The target was a DUF2283 domain-containing protein from Bacillus.

Target sequence: MNLITYDKEAKMGYIHLIPLYSNSHIEFTDELDENPKIMLDIDNQGRIVGIELFGELSNLLKEFVKQKKIYRKKMYEDKKIYSFRINSNSYLKTISLKGITFYFADEMYKEFLGFDIVEIEPYDKYVLDSMSY

Starting minibinder sequence: MEEEERHRLLFYRMLRIIAYIRDELRRGRPRVYPVLRGGDFRIEFFAYPDGEIEVVVYRKDSDEELFSETFDASMDQDSLERRARAIAERLR

Backbone model:
């Protein structure tokens, strides 16, 4: 299974935060209020399980399509977190939703940098470890 | 976001959601599926055991149905795309 997909014609990219198991399905798809080119898929357990990027944002995902591991494990305040980054640019703004922190390089939330899974309990640690370097 | 870009976005989002539901139906998982919320519309998807996928469109702040369309899990990709595009055009 490809964790990250990119469709050049549609200008769409998608990040699977985790694979969906038989007791989980997408229940809602919501645009991010701050940037409607970003959409979040939320499962029946209230977890963010997917992120859709549209337009020029989708180009950021092109070089990640074949990667089987997407997270770097980090320690933050003595807690393990799982971090995905598109590049090493510094952030200016964040959005925190459902235990995920999203990072942006600009004040208008247009330059998406990635996200951290900060509250890891809902996201089976062994699944996250299997997707991590 | 410009209006034409938003209509292309809506078309591709609906197509992705319908493809997801088709896969779930092939796994024997009929149920009420993702509510797409954004802009002036709310779109609900219903998947039935016989393979029918119903797409129901409401205004954001209303429970009054504007229209509905049906898809079938056996439709080929070209047919799905044509029908999803027609819905997106009605929402201009």

All structures and changes in binding described here were predicted by computation, and none was measured.

The first design swapped Arg37Lys in the binder's first strand and was predicted to be neutral. Arginine had packed against target Phe28, paired its backbone with Thr29 and formed a salt bridge with Asp30. Lysine only grazed target Asp30 and Glu31, so the contacts did not explain the unchanged outcome. The starting design remained the parent, the best so far.

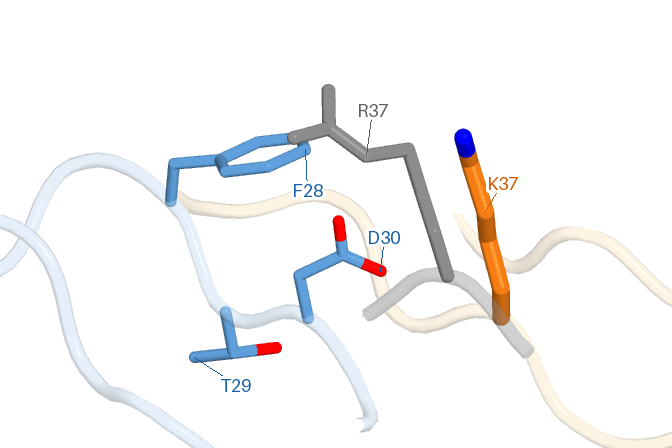
Arg37Lys beside target Phe28, Thr29 and Asp30, with the old side chain gray, the new one orange and target residues blue. Dashes in these pictures mark polar contacts in a single prediction; some don't hold up in repeat predictions, and the text doesn't count them.

Arg13Glu, Arg29Gln, Arg31Leu and Tyr33Val together were expected to reduce affinity sharply. No reliable binding pose emerged. In the parent, Arg13 on the first helix formed salt bridges with target Glu31 and Glu52, loop residues Arg29 and Arg31 met target Ser22 and His25, and Tyr33 made little contact. Placing a negative charge between target glutamates was a plausible cause, though it was not tested alone.

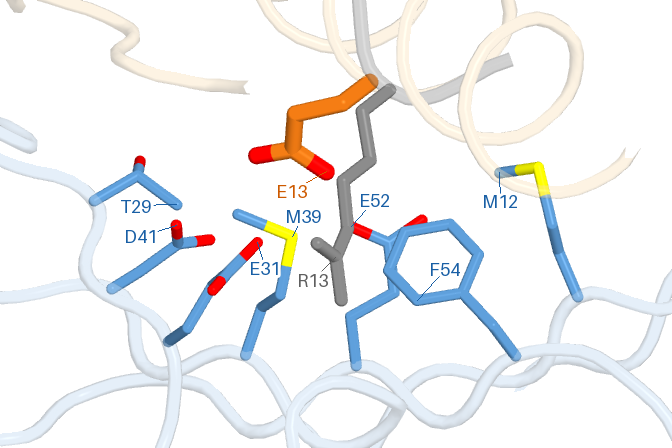
Arg13Glu with target Met12, Thr29, Glu31, Met39, Asp41, Glu52 and Phe54.

Gly38Thr came out far ahead in the prediction. Glycine, in the first strand, had hardly reached target Glu31, whereas threonine packed against it and hydrogen-bonded to it. The binder's Gly39 backbone also bonded to that glutamate. A short side chain with a hydroxyl suited to carboxylates apparently secured this end of the strand, outweighing small losses at binder Arg13 and Val35. This design became the parent.

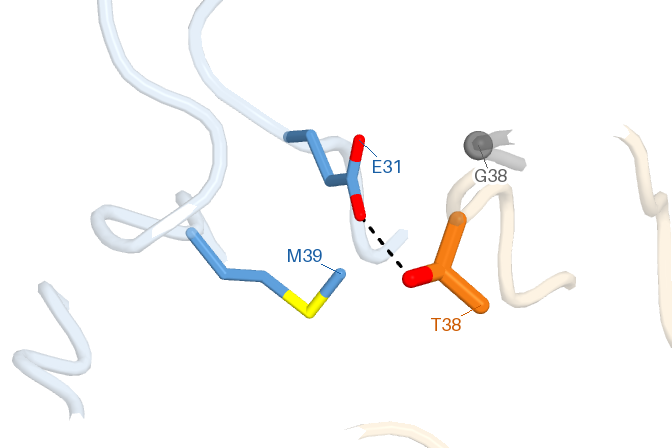
Gly38Thr with target Glu31 and Met39.

Pairing Arg16Lys with Arg37Tyr was predicted to be strongly deleterious. On the helix, Lys16 kept the salt bridges to target Asp41 and Glu52 but lost arginine's packing on Tyr14. Tyr37 gave up the salt bridge to target Asp30 and the backbone bond to Glu31. Binder Glu5, Ile17 and Tyr20 also lost contacts, suggesting a wider loosening that could not be assigned to either swap.

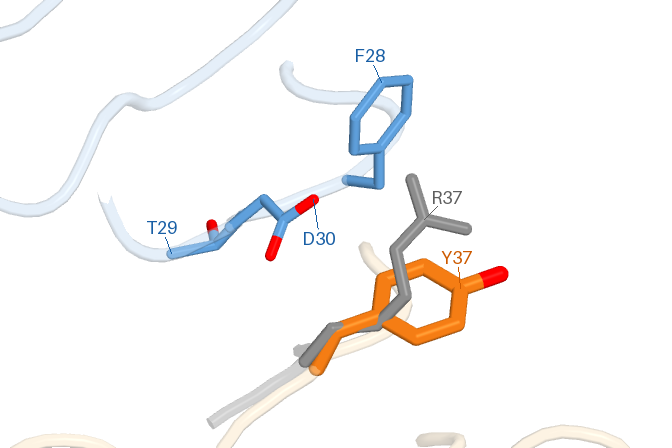
Arg37Tyr with target Phe28, Thr29 and Asp30.

With Glu5Asp, Leu9Ile, Tyr20Phe and Arg29Tyr, the design fell far behind the parent in the prediction. Asp5 held the salt bridge to target Lys37 but left Phe54, which Ile9 still touched. Position 29 had little contact before or after. Phe20, lacking tyrosine's hydroxyl, lost the hydrogen bond to the backbone of target Ile26 along with the packing there, which may have freed that end of the helix.

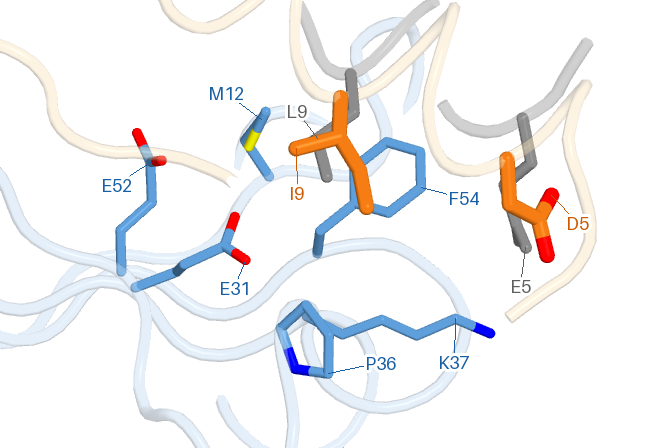
Leu9Ile and Glu5Asp with target Met12, Glu31, Pro36, Lys37, Glu52 and Phe54.

The combination of Tyr20Phe, Val32Glu, Leu36Ile and Gly39Arg was expected to reduce affinity greatly. Its placement on the target was too uncertain to read contacts from. In the parent, Tyr20 bonded to target Ile26, Leu36 rested on Thr29 and Met39, and the Gly39 backbone bonded to Glu31, while Val32 had no lasting contact. The missing hydroxyl was again a suspect, as was replacing a flexible loop glycine.

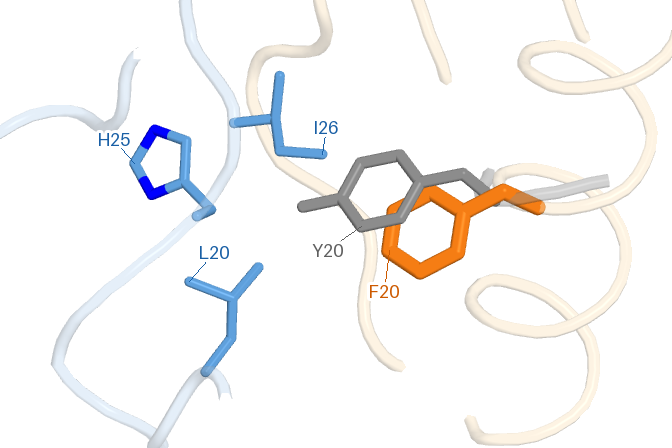
Tyr20Phe laid onto the earlier design's pose, with target Leu20, His25 and Ile26.

Leu9Ala with Tyr12Arg, both on the first helix, was predicted to be beneficial. Alanine still packed on target Phe54. Arg12 kept tyrosine's contacts with target Ala10 and Met12 and reached Phe54 too, perhaps because its long, flexible chain could lie along these nonpolar residues. Binder Arg16 gained packing on target Glu52, while binder Leu36 and Arg37 lost some. Both swaps were carried forward.

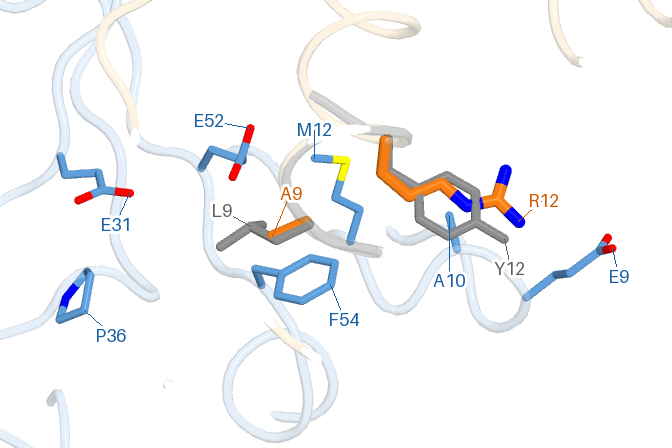
Tyr12Arg and Leu9Ala with target Glu9, Ala10, Met12, Glu31, Pro36, Glu52 and Phe54.

Leu36Met was expected to leave affinity about the same. Either hydrophobic side chain at this strand position lay against target Thr29, so methionine seemed to offer nothing new. The parent stayed.

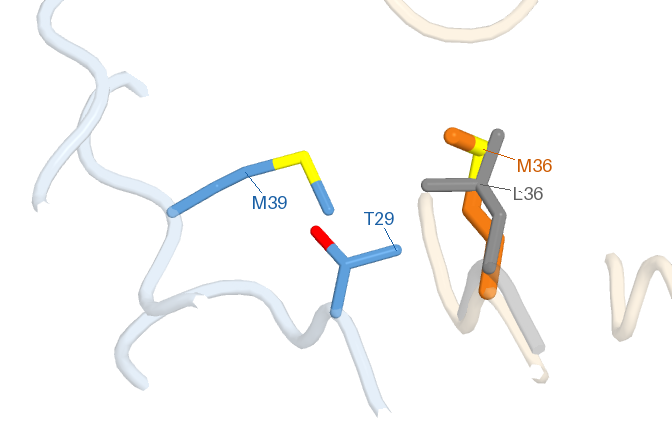
Leu36Met with target Thr29 and Met39.

A design carrying Arg13Asn, Arg16Gly, Tyr20Phe and Val35Tyr came out far behind in the prediction. It had no dependable pose. The swaps removed the arginines that paired with target Glu31, Asp41 and Glu52, deleted the hydroxyl that bonded to Ile26, and put a bulky ring where valine had packed on Phe28. Any of these could have contributed, as could glycine's tendency to destabilize helices.

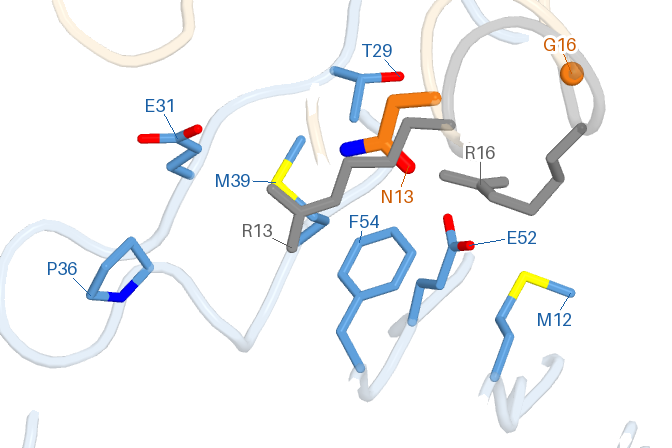
Arg13Asn and Arg16Gly with target Met12, Thr29, Glu31, Pro36, Met39, Glu52 and Phe54.

For Arg83Lys the prediction was neutral, and the parent was kept. Neither residue, on the binder's second helix, made lasting contact with the target. Binder Arg29 lost its contacts with target Tyr21, Ser22 and Ser24 while binder Arg16 gained a bond to Thr29, hinting that those loop contacts mattered little.

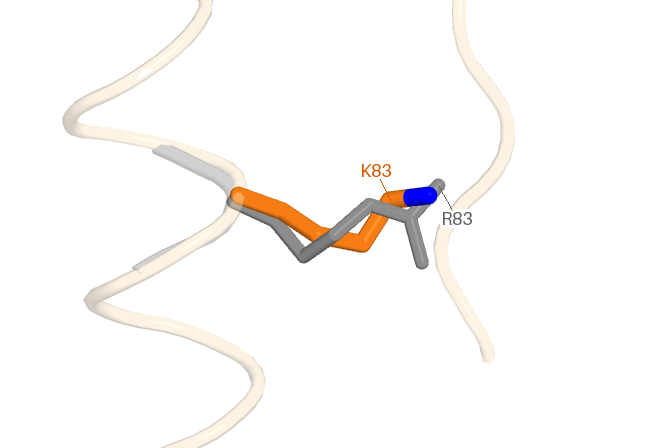
Arg83Lys, with no target residue close enough to be drawn.

Met1Ser, Glu5Tyr, Arg12Leu and Tyr33Asn were together predicted to be highly deleterious. Ser1 lost methionine's packing on target Pro36, Lys37 and Phe54. Tyr5 touched target Phe54 but gave up the salt bridge to Lys37, and Leu12 kept Ala10 and Met12 without reaching Phe54. Position 33 stayed marginal. The start of the helix had probably lost much of its hold.

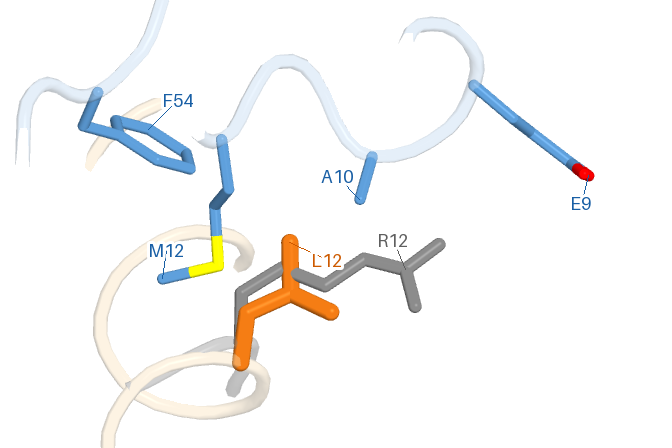
Arg12Leu with target Glu9, Ala10, Met12 and Phe54.

Arg12Met plus Val35Asn was expected to lower affinity by a wide margin. The binder's new methionine touched target Ala10 and Phe54 but not Met12, while Asn35 kept the backbone pairing with target Glu27 and Thr29 and the packing on Phe28. Such modest changes did not account for so large a drop. Asparagine favors strands less than valine does, which might have contributed.

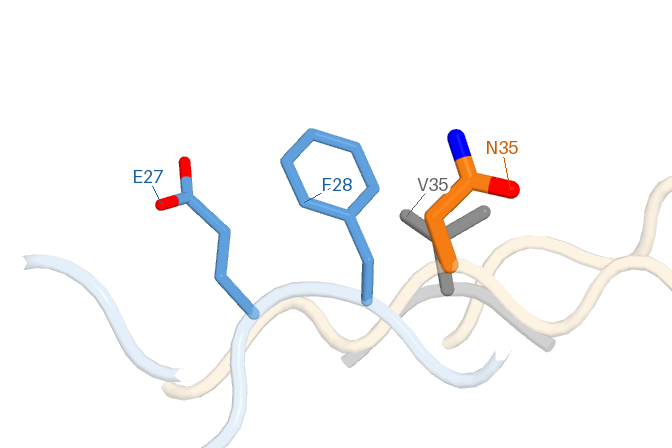
Val35Asn with target Glu27 and Phe28.

Pro34Val, Val35Thr, Leu36Met and Asp72His as a set were expected to enhance affinity. Val34 packed on target Ile26, which the parent's proline had only brushed. Thr35 and Met36 preserved their predecessors' contacts, and position 72 remained out of contact. Binder Arg16 gained a bond to target Thr29, and binder Arg37 packed on Asp30. Valine and threonine both branch near the backbone and favor strands, so a more regular strand was a possible explanation, though only the neutral Leu36Met had been tried alone. This design became the parent.

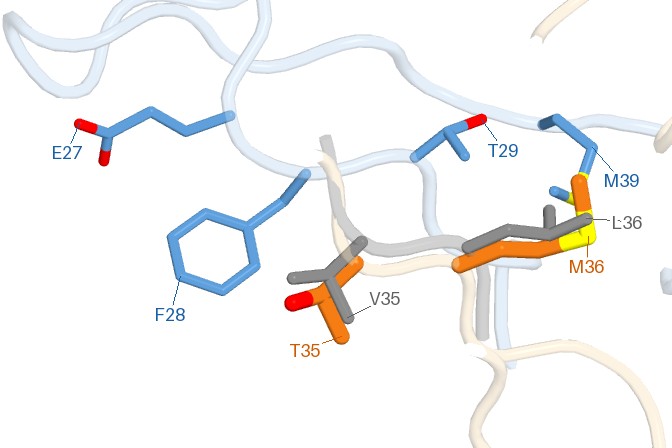
Val35Thr and Leu36Met with target Glu27, Phe28, Thr29 and Met39.

Arg12Met combined with Arg13Asn came out behind in the prediction. Methionine this time matched arginine's contacts with target Ala10, Met12 and Phe54. Asn13 kept only the packing on target Met39, losing the salt bridges to Glu31 and Glu52 and the bond to the Pro36 backbone. Binder Arg8 made new contacts, but binder Met1, Glu5 and Arg16 lost some. The short, uncharged residue at 13 seemed the likelier cause.

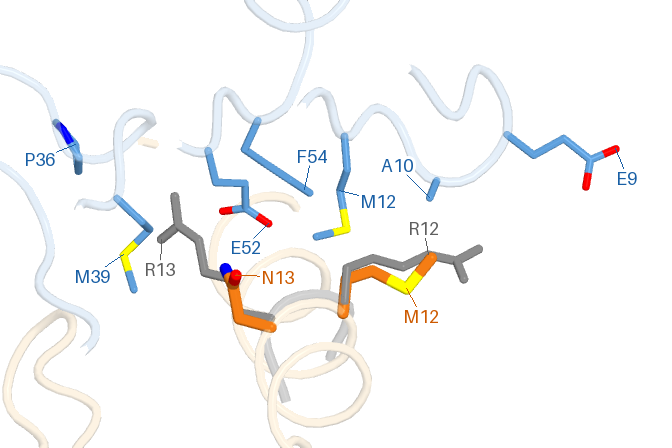
Arg13Asn and Arg12Met with target Glu9, Ala10, Met12, Pro36, Met39, Glu52 and Phe54.

A large loss of affinity was predicted for Arg13Pro with Arg37Thr. The model could not place this binder with confidence. The swaps removed the charges facing target Glu31, Glu52 and Asp30, and proline, which cannot donate a backbone hydrogen bond, may also have distorted the helix.

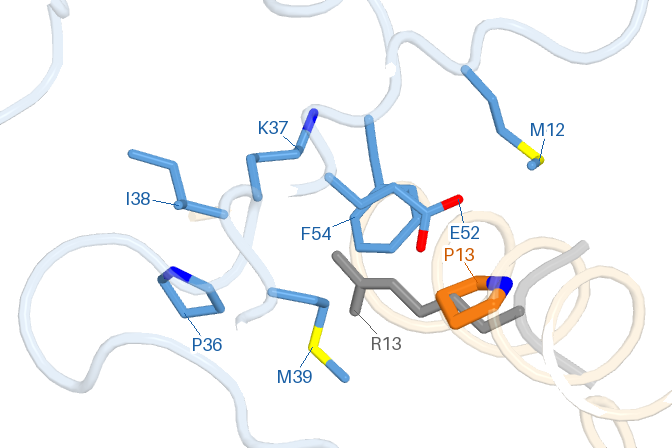
Arg13Pro with target Met12, Pro36, Lys37, Ile38, Met39, Glu52 and Phe54.

The reversion Ala9Leu came out level with the parent in the prediction and was not kept. Leucine packed on target Phe54 as alanine had, although binder Met1 and Arg12 lost their contact with that ring. This tolerance suggested that Tyr12Arg had supplied most of the earlier gain from swapping positions 9 and 12.

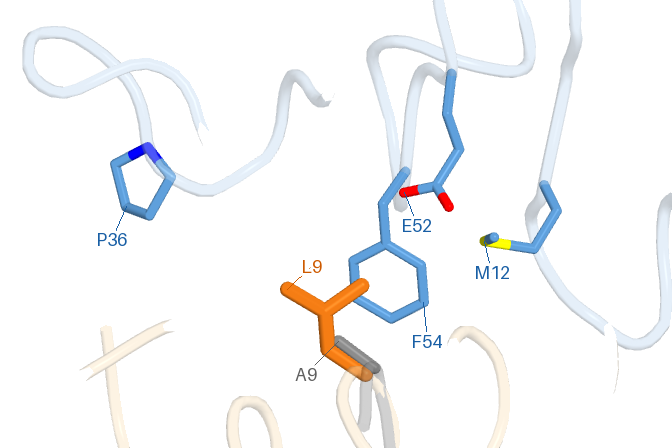
Ala9Leu with target Met12, Pro36, Glu52 and Phe54.

Arg12Asn, Glu24Ser, Arg29Ala and Val34Ala were jointly expected to reduce affinity severely. No trustworthy pose was found. In the parent, Arg12 covered target Ala10, Met12 and Phe54, Arg29 bonded to His25, Glu24 just skimmed that histidine, and Val34 packed on Ile26. Every replacement was smaller, so packing may have been lost at several sites at once.

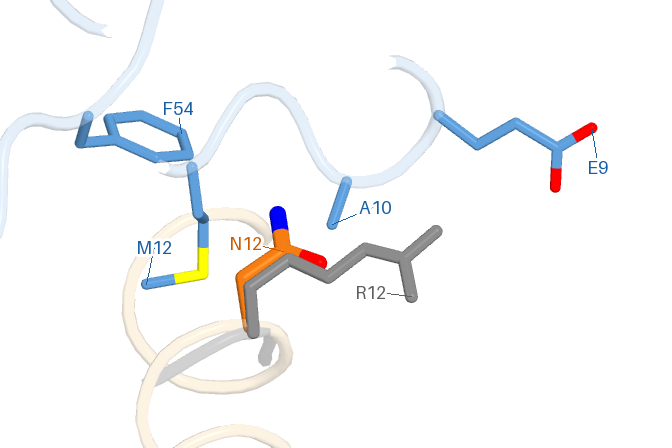
Arg12Asn with target Glu9, Ala10, Met12 and Phe54.

Arg16Gln with Tyr33Glu was predicted to be very deleterious. Gln16 still touched target Met12 and hydrogen-bonded to Glu52, but lost the salt bridges to Asp41 and Glu52, the bond to Thr29 and the packing on Tyr14. Binder Arg13 picked up target Asp41 and Thr29, while binder Met1 lost its contacts. Position 33 stayed peripheral, which pointed to the loss of Arg16, although added negative charge near target Glu27 might also have hurt.

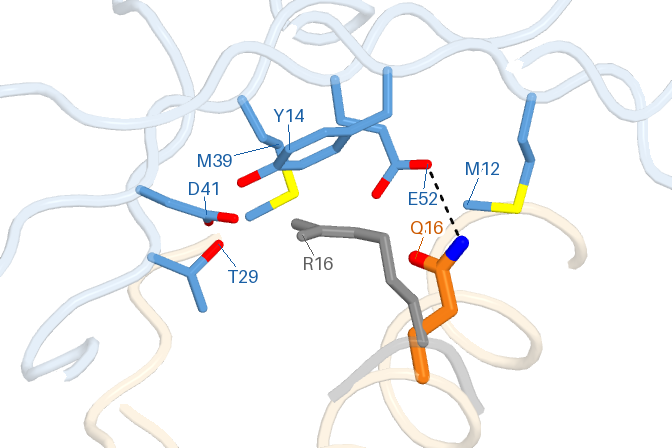
Arg16Gln with target Met12, Tyr14, Thr29, Met39, Asp41 and Glu52.

The best design overall carried Leu9Ala, Tyr12Arg, Pro34Val, Val35Thr, Leu36Met, Gly38Thr and Asp72His. It came out far ahead of the starting binder in the prediction, with a confidently modelled interface.

Final sequence: MEEEERHRALFRRMLRIIAYIRDELRRGRPRVYVTMRTGDFRIEFFAYPDGEIEVVVYRKDSDEELFSETFHASMDQDSLERRARAIAERLR

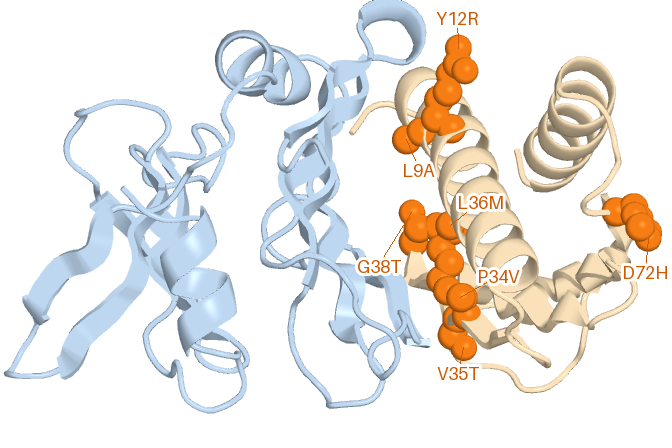
The final complex, with the target pale blue, the binder pale orange and side chains that differ from the start as orange spheres.

Against this target, the predictions favored a helix bearing long, positively charged side chains. Binder Arg13 and Arg16 met the acidic patch of target Glu31, Asp41 and Glu52, and binder Arg12 lay over Ala10, Met12 and Phe54. Binder Met1 and Glu5 held one end of the helix near target Lys37, while the Tyr20 hydroxyl tied the other to the Ile26 backbone. Binder position 9 accepted alanine or leucine.

The predictions also favored a binder strand paired with target Glu27 through Glu31, with valine at 34, valine or threonine at 35, leucine or methionine at 36 and a positive residue at 37. The clearest single gain came from binder Thr38, a small hydrogen-bond donor beside target Glu31. They disfavored designs that replaced binder Arg12, Arg13 or Arg16, removed the Tyr20 hydroxyl, or put asparagine or tyrosine at 35, although each of those warnings came from swaps made in combination.